# Designing a minibinder for GrpE

The target is the protein GrpE from Dactylosporangium.

Target sequence: MTEPIASALPTPPPGSDEVAELTDRWHRALAEVENTRKAADRDTAALLQSERLAVSAAWLPVLDHLDLALRHADADPQSIVAGVQQVREQAVRILSQLGFEPIDTPGVPFDPQRHEAAEAVRDTSAEPGTVVRVLRPGFAGGDRLLRPAVVVVNALPELPRDTTAGTGDDARRDGEADGG

Starting binder sequence: PSARERALIELQITNSKTMIQAYKISQRLLETVANALGDKATDEERKQIQYDYDDLSDRIDRLNVRIAKLEAML

Co-folded model of the target and the binder:
């Protein structure tokens, strides 16, 4: 004789079949999330490719009209030069709109964060350690350097040979010349 | 929009602005050719230059509308 004990209304724990069904639904939900993420990634990749093509194709008329201008260069060379100057100025304005300003001013102190010295001269008419000439402009904005300016720097050191001017003090440490 | 969606919108705005600048360079080159030819330009050449210029203006106008729509999404 078996007499089951009547139990209060507790919710019975899920059986093994119930756990298996819930686990299977959970795995299918995870698979659906993964498929959605893969579709979004594919859509992003397609967008990026389409954008690259559109930007690249926008340059083809530039090539065609450069070729057209070159074919007519002999008709009026001064008009071609003026047109090239306008395109150059517009290219600088585009860079400025993108946040990059030219580094193209001579007479400023040489700054290795903005300038690359391609030549050094000894020019007694200019301040030591300054940019004498800009060979190729650089571009920078904020703390970002697009490229340094290529410059000629005045490497004339600011070195006194002696402290012969006025005072004959020995405050100078002997034998050490501070290189420039 | 999410950080990812914002970045993609900003990329599309930047690309559209770059395309506009390329089209404007082409218009400057067409003006350059027209000036170089002057009175020597044939009627066919003048019409073709004007047509190409106006087509570029239409492309620029559409891109400006696109930029405004994209900016409204930020």
């Amino acid at each position: 004789m078996t007499e089951p004990i009547a139990s209060a209304l507790p919710t019975p724990p899920p059986g093994s079949d119930e756990v298996a069904e819930l686990t299977d639904r959970w795995h299918r939900a995870l698979a659906e999330v993964e498929n959605t993420r893969k579709a979004a990634d594919r859509d992003t990749a397609a967008l990026l490719q389409s954008e690259r093509l559109a930007v690249s194709a926008a340059w083809l008329p530039v090539l065609d009209h450069l070729d057209l201008a070159l074919r007519h260069a002999d008709a009026d060379p001064q008009s071609i030069v003026a047109g090239v100057q306008q395109v150059r100025e517009q290219a600088v304005r585009i860079l400025s709109q993108l946040g990059f300003e030219p580094i193209d001013t001579p007479g400023v102190p040489f700054d290795p964060q903005r300038h690359e010295a391609a030549e050094a001269v000894r020019d007694t008419s200019a301040e030591p350690g300054t940019v004498v000439r800009v060979l190729r402009p650089g571009f920078a904005g904020g703390d970002r350097l697009l490229r340094p300016a290529v410059v000629v720097v005045n490497a004339l050191p600011e070195l006194p040979r002696d402290t012969t001017a006025g005072t004959g003090d020995d405050a100078r440490r002997d034998g050490e010349a501070d290189g420039g | 929009p999410s950080a990812r969606e914002r970045a993609l919108i900003e990329l599309q705005i930047t690309n559209s602005k770059t395309m506009i600048q390329a089209y404007k360079i082409s218009q400057r080159l067409l003006e350059t050719v027209a000036n170089a030819l002057g009175d020597k330009a044939t009627d066919e050449e003048r019409k073709q230059i004007q047509y190409d210029y106006d087509d570029l203006s239409d492309r620029i106008d559409r891109l400006n509308v696109r930029i405004a729509k994209l900016e409204a999404m930020l």

All structures and binding outcomes here are computed predictions rather than measurements.

## Round 1: tyrosine 23 to valine

The binder's Tyr23, on its first helix, rests against target Ala58. With valine here, predicted binding is weaker than for the working design, which is still the starting sequence.

Val23 makes no lasting contact with the target. Its short side chain probably cannot span the gap that the aromatic ring bridges, and tyrosine stays.

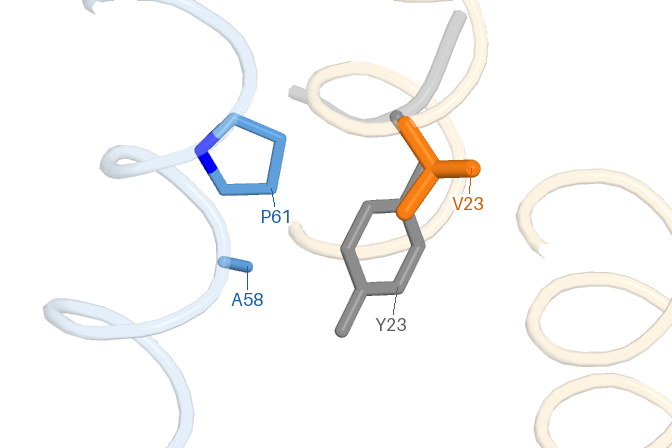
Tyrosine 23 to valine near target Ala58 and Pro61, with the old side chain gray, the new one orange and target residues blue. Only one of the repeated predictions is pictured each time, with dashes for its possible hydrogen bonds; the discussion ignores those that don't recur across predictions.

## Round 2: methionine 19 to glutamate

Binder Met19 lies across a nonpolar patch formed by target Ala54, Val55 and Ala58. The model estimates that glutamate diminishes binding, so methionine remains.

Glu19 reaches the same patch but brings a negative charge close to target Glu51. Repulsion and the cost of shielding a charge from water may both contribute in this version of the binder.

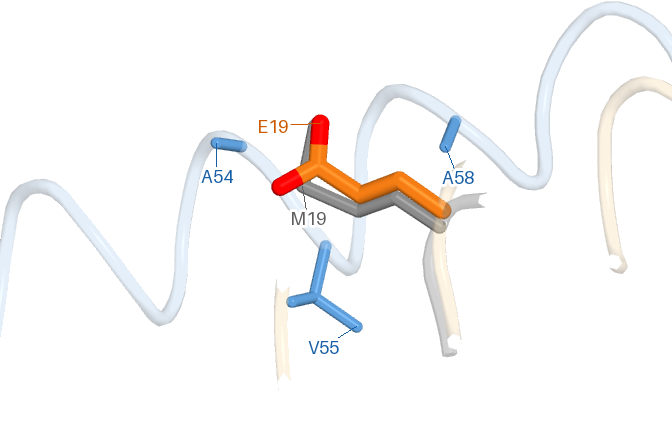
Methionine 19 to glutamate, with target Ala54, Val55 and Ala58.

## Round 3: methionine 19 to phenylalanine

This replacement puts an aromatic ring where binder Met19 meets target Ala54, Val55 and Ala58. The predicted outcome is a large loss of affinity, and it is discarded.

The variant cannot be placed reliably on the target, so its contacts are unknown. Plausibly, a flexible, unbranched chain can follow this surface where a broad, rigid ring cannot.

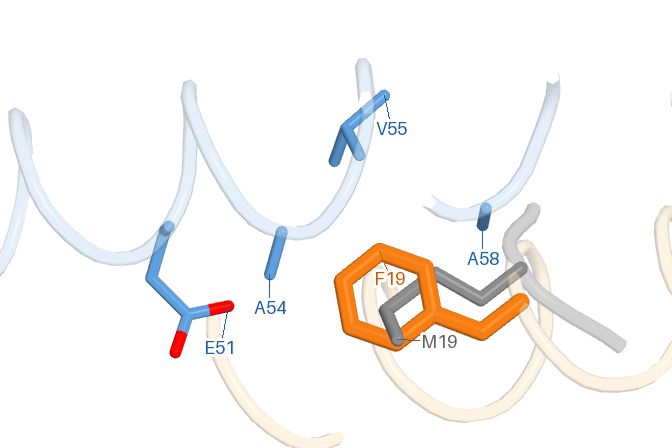
Methionine 19 to phenylalanine, with target Glu51, Ala54, Val55 and Ala58.

## Round 4: alanine 22 to isoleucine

The methyl group of binder Ala22 touches target Ala58 and Trp59. The isoleucine variant is predicted to be a better binder and becomes the working design.

Ile22 has the same partners as alanine. The likely gain comes from filling the space beside them more completely, burying more nonpolar surface against the tryptophan.

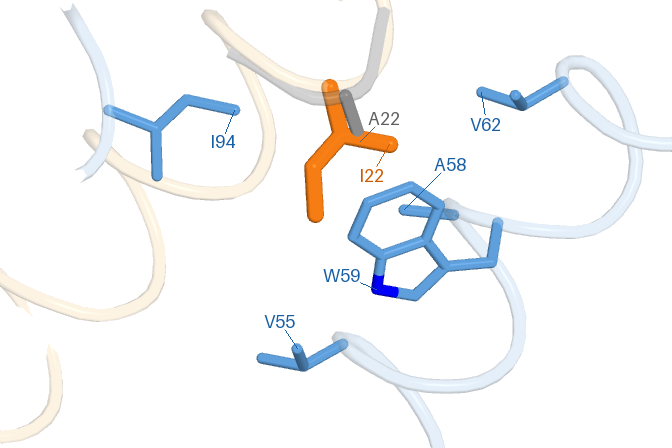
Alanine 22 to isoleucine, with target Val55, Ala58, Trp59, Val62 and Ile94.

## Round 5: lysine 17 to proline

Binder Lys17, within the first helix, leans on target Gln97. Computed binding strength with proline falls below that of the working design, so lysine stays.

Pro17 only grazes Gln97. Elsewhere, binder Leu8 gains contact with target Leu48 and binder Gln12 forms a hydrogen bond to target Glu51, while binder Ile25 loses target Trp59. Proline lacks the backbone NH that a helix needs, so these scattered shifts may reflect a distorted helix.

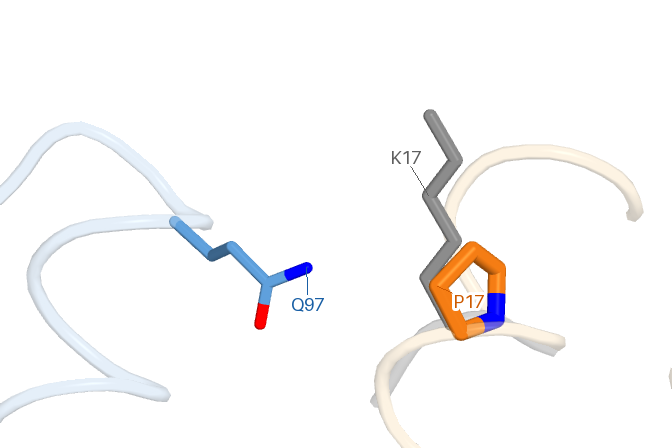
Lysine 17 to proline, with target Gln97.

## Round 6: alanine 72 to glycine

Binder Ala72, near the end of the second helix, has no persistent target contact. The model estimates that glycine does not appreciably change binding.

Gly72 also stays clear of the target. Glycine tends to loosen helices, but that probably matters little so near the chain's end. The working design keeps alanine.

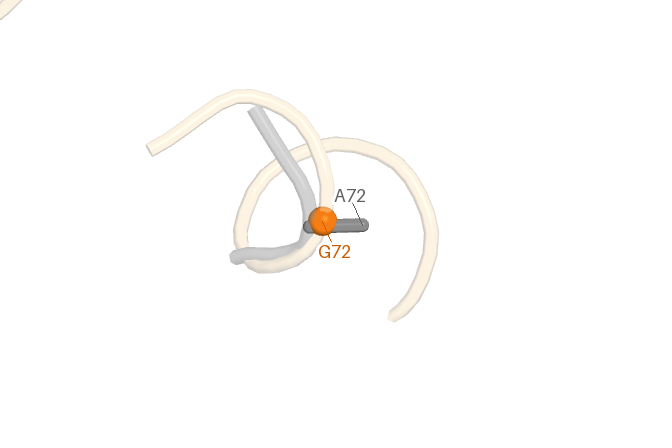
Alanine 72 to glycine, with no target residue close enough to be drawn.

## Round 7: glutamine 12 to arginine

Binder Gln12 lies against target Leu47 and Glu51. The prediction for arginine is essentially no change in affinity, and glutamine is retained.

Arg12 touches the same residues. A positive charge beside a glutamate looks attractive, but no salt bridge appears. Arginine's long stem seems simply to stand in for glutamine's.

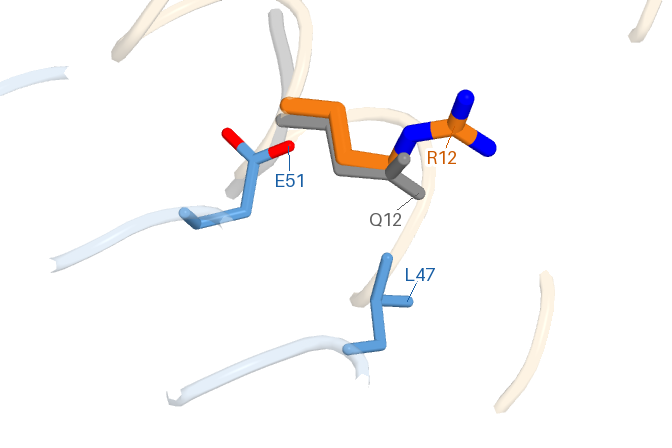
Glutamine 12 to arginine, with target Leu47 and Glu51.

## Round 8: isoleucine 25 to methionine

Binder Ile25 nestles among target Trp59, Val62, Val87 and Gln90. The methionine variant is expected to bind about as well as the working design.

Met25 keeps those partners and adds target Ala91. Binder Ser26 and Leu29 gain packing against target Val62, but Ser26 loses its hydrogen bond to that residue's backbone. These changes may offset each other in a site that accepts either hydrophobic side chain. Isoleucine stays.

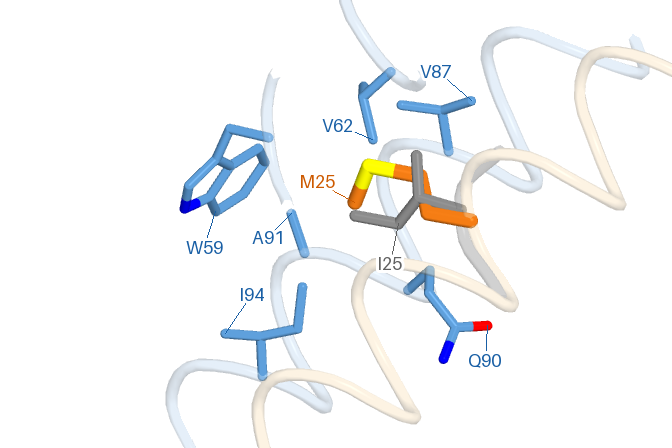
Isoleucine 25 to methionine, with target Trp59, Val62, Val87, Gln90, Ala91 and Ile94.

## Round 9: glutamine 12 to asparagine

Here binder Gln12, which touches target Leu47 and Glu51, is shortened by one methylene group. Predicted binding is far weaker than for the working design, and the replacement is dropped.

Asn12 still meets Glu51 but no longer reaches Leu47. Since arginine preserves both that contact and predicted binding, length seems more important than the amide group. Asparagine's poorer fit in helices may add to the loss.

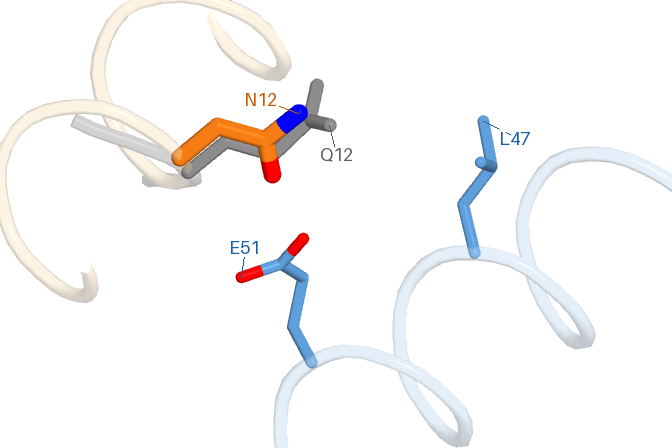
Glutamine 12 to asparagine, with target Leu47 and Glu51.

## Round 10: threonine 14 to isoleucine

Binder Thr14 just brushes target Gln97 and Leu98. The model estimates that isoleucine leaves binding about the same, so threonine remains.

Ile14 makes equally marginal contact. Extra hydrophobic bulk presumably earns little when it is too far from the target to be buried.

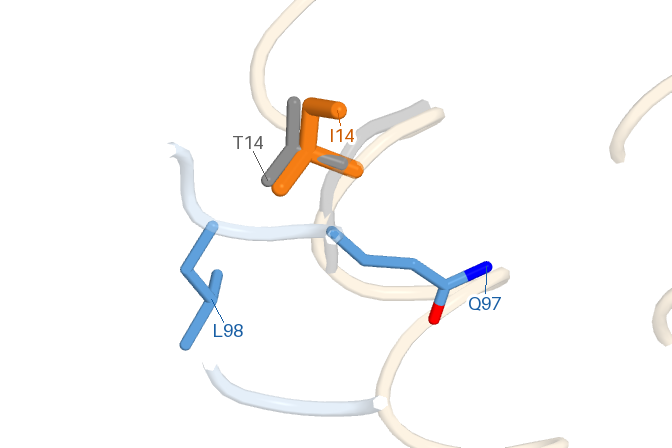
Threonine 14 to isoleucine, with target Gln97 and Leu98.

## Round 11: alanine 36 to histidine

Binder Ala36 lightly contacts target His72, Ala75, Asp76, Ser79 and Ile80, where one target helix turns into the next. With histidine, the predicted outcome is a steep drop in affinity, and alanine is kept.

No dependable bound arrangement emerges for this variant. The likeliest explanation is that the turn leaves too little room for an imidazole ring.

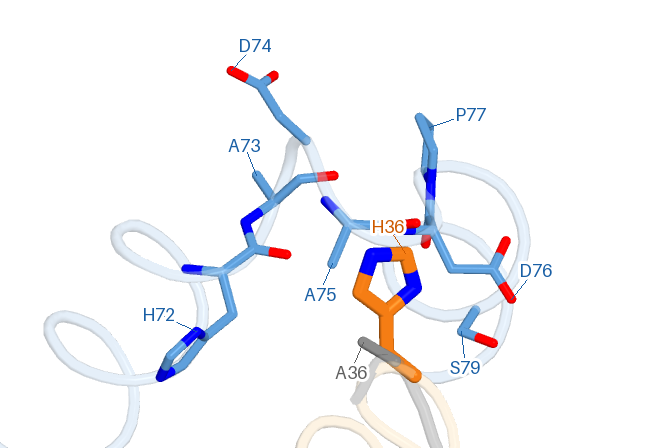
Alanine 36 to histidine, laid onto the earlier design's pose, with target His72, Ala75, Asp76 and Ser79 among the residues drawn.

## Round 12: alanine 36 to valine

Valine is a more modest enlargement of binder Ala36, which skims the same target turn from His72 to Ile80. This variant is predicted to be a worse binder than the working design, so alanine stays.

Val36 presses against target His72, Ala75, Asp76, Ser79 and Ile80. Closer contact can mean crowding, and the results for both valine and histidine suggest that this position needs to remain small.

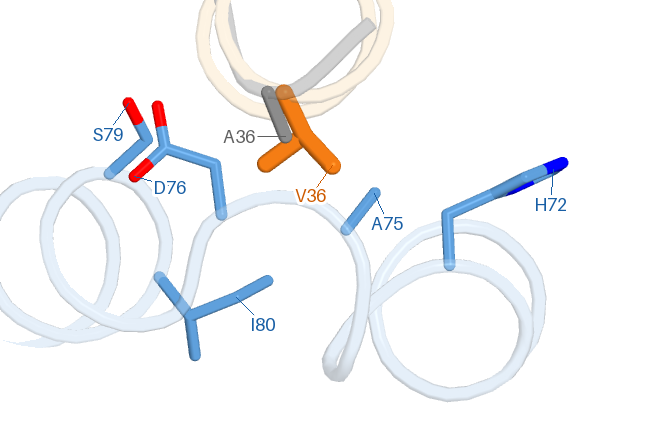
Alanine 36 to valine, with target His72, Ala75, Asp76, Ser79 and Ile80.

## Round 13: arginine 66 to histidine

Binder Arg66 reaches from the second helix to form a salt bridge with target Glu51. With histidine, computed binding strength is roughly level with the working design.

His66 has no sustained target contact, and binder Ser26 also loses a hydrogen bond to target His65. The salt bridge apparently contributes little, perhaps because water competes for the charged groups. Arginine is retained.

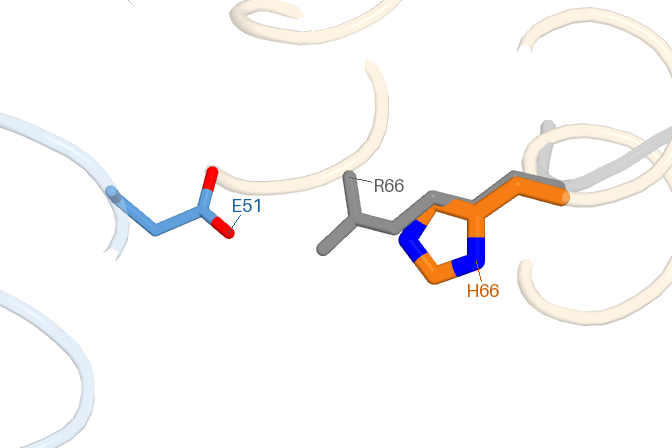
Arginine 66 to histidine, with target Glu51.

## Round 14: glutamine 21 to glycine

Binder Gln21 forms a hydrogen bond to target Gln90 and rests on target Ile94. The model estimates that glycine boosts binding, and Gly21 joins Ile22 in the working design.

Gly21 has only faint contact with those residues. However, binder Ile25 now meets target Ile94 while losing target Trp59, and binder Arg4 gains packing against target Ala40. Removing the side chain may let the helix settle more favorably, although the contacts alone do not establish the cause.

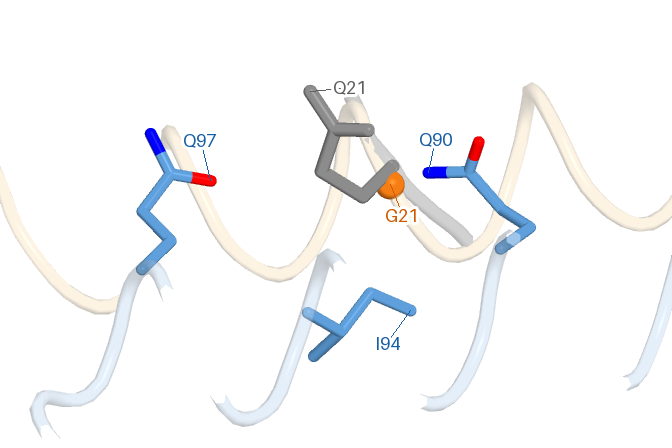
Glutamine 21 to glycine, with target Gln90, Ile94 and Gln97.

## Round 15: tyrosine 23 to aspartate

Binder Tyr23 still leans on target Ala58 in the updated working design. The prediction for aspartate is a loss of affinity, so tyrosine remains.

Asp23 scarcely reaches Ala58, and binder Ser26 loses its hydrogen bond to the backbone of target Pro61. As with valine, a short side chain seems unable to replace the ring's coverage.

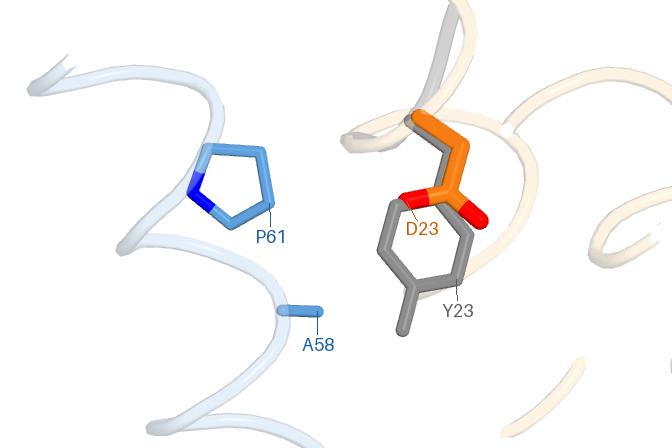
Tyrosine 23 to aspartate, with target Ala58 and Pro61.

## Round 16: methionine 19 to glutamate

This replacement returns in a binder carrying Gly21 and Ile22, with Met19 still covering target Ala54, Val55 and Ala58. The variant is predicted to bind about as well as the working design, and methionine is kept.

Glu19 again covers the patch and sits near the like charge of target Glu51, while binder Arg4 loses its packing and backbone hydrogen bond with target Ala40. The contacts do not explain why the penalty from round 2 disappears. Any cost of this charge seems to depend on the surrounding sequence.

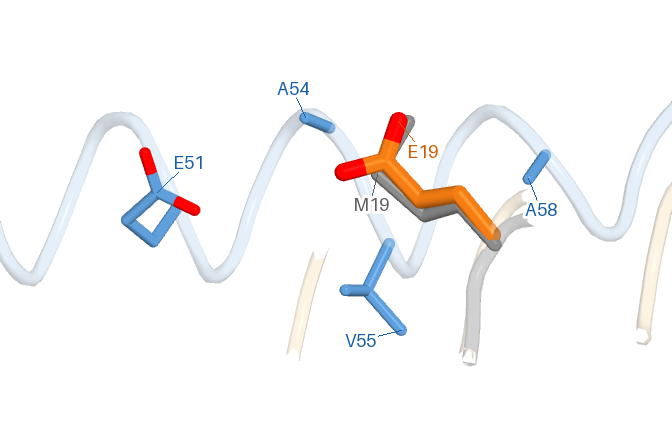
Methionine 19 to glutamate, with target Glu51, Ala54, Val55 and Ala58.

## Round 17: glutamine 12 to arginine

Arginine is now tried with Gly21 present, replacing the binder glutamine that touches target Leu47 and Glu51. Predicted binding is about level with the working design, so glutamine stays.

Arg12 again preserves both contacts, supporting the idea that reach matters more than charge here.

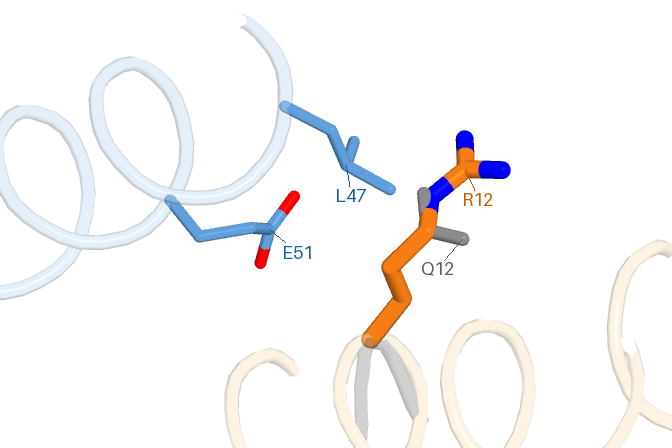
Glutamine 12 to arginine in the Gly21 binder, with target Leu47 and Glu51.

## The final design

The best design carries alanine 22 to isoleucine and glutamine 21 to glycine. It is predicted to bind far better than the starting sequence, with a confidently modelled interface.

Final binder sequence: PSARERALIELQITNSKTMIGIYKISQRLLETVANALGDKATDEERKQIQYDYDDLSDRIDRLNVRIAKLEAML

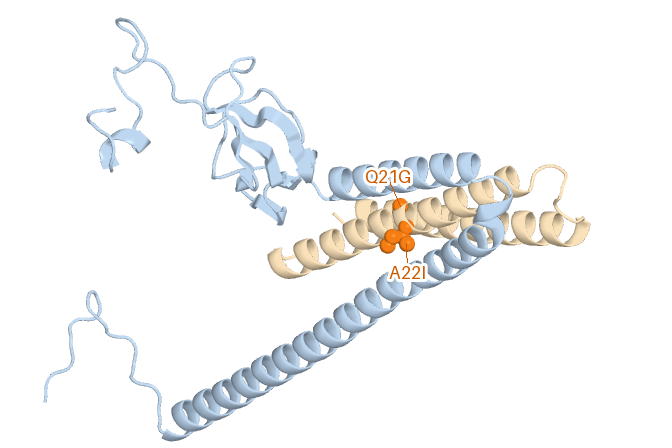
The final complex, with the target pale blue, the binder pale orange and side chains that differ from the start as orange spheres.

## What this target wants from a binder

The predictions favor a long binder helix with a hydrophobic center. Position 22 prefers isoleucine to alanine against target Ala58 and Trp59. Position 25 accepts isoleucine or methionine near target Val62 and Val87, and position 21 does better with glycine than glutamine. Flexible methionine suits position 19, a large side chain such as tyrosine suits 23, and position 12 needs enough length to reach target Leu47.

Other modelled contacts remain untested by replacement. Binder Arg4 pairs with target Asp41, binder Asn15 hydrogen-bonds to target Glu51, and binder Ser26 bonds to the target backbone at Pro61 and Val62. Binder Leu29, Leu30, Val33 and Leu37 cover the target helix from His65 to His72.

The predictions argue against phenylalanine at binder position 19, short side chains at 12 and 23, proline at 17, and enlarging Ala36. Glutamate at 19 is neutral at best, while the replacements at 14, 66 and 72 make little difference. Overall, they favor nonpolar bulk where the target has room for it and small residues where the two chains already lie close.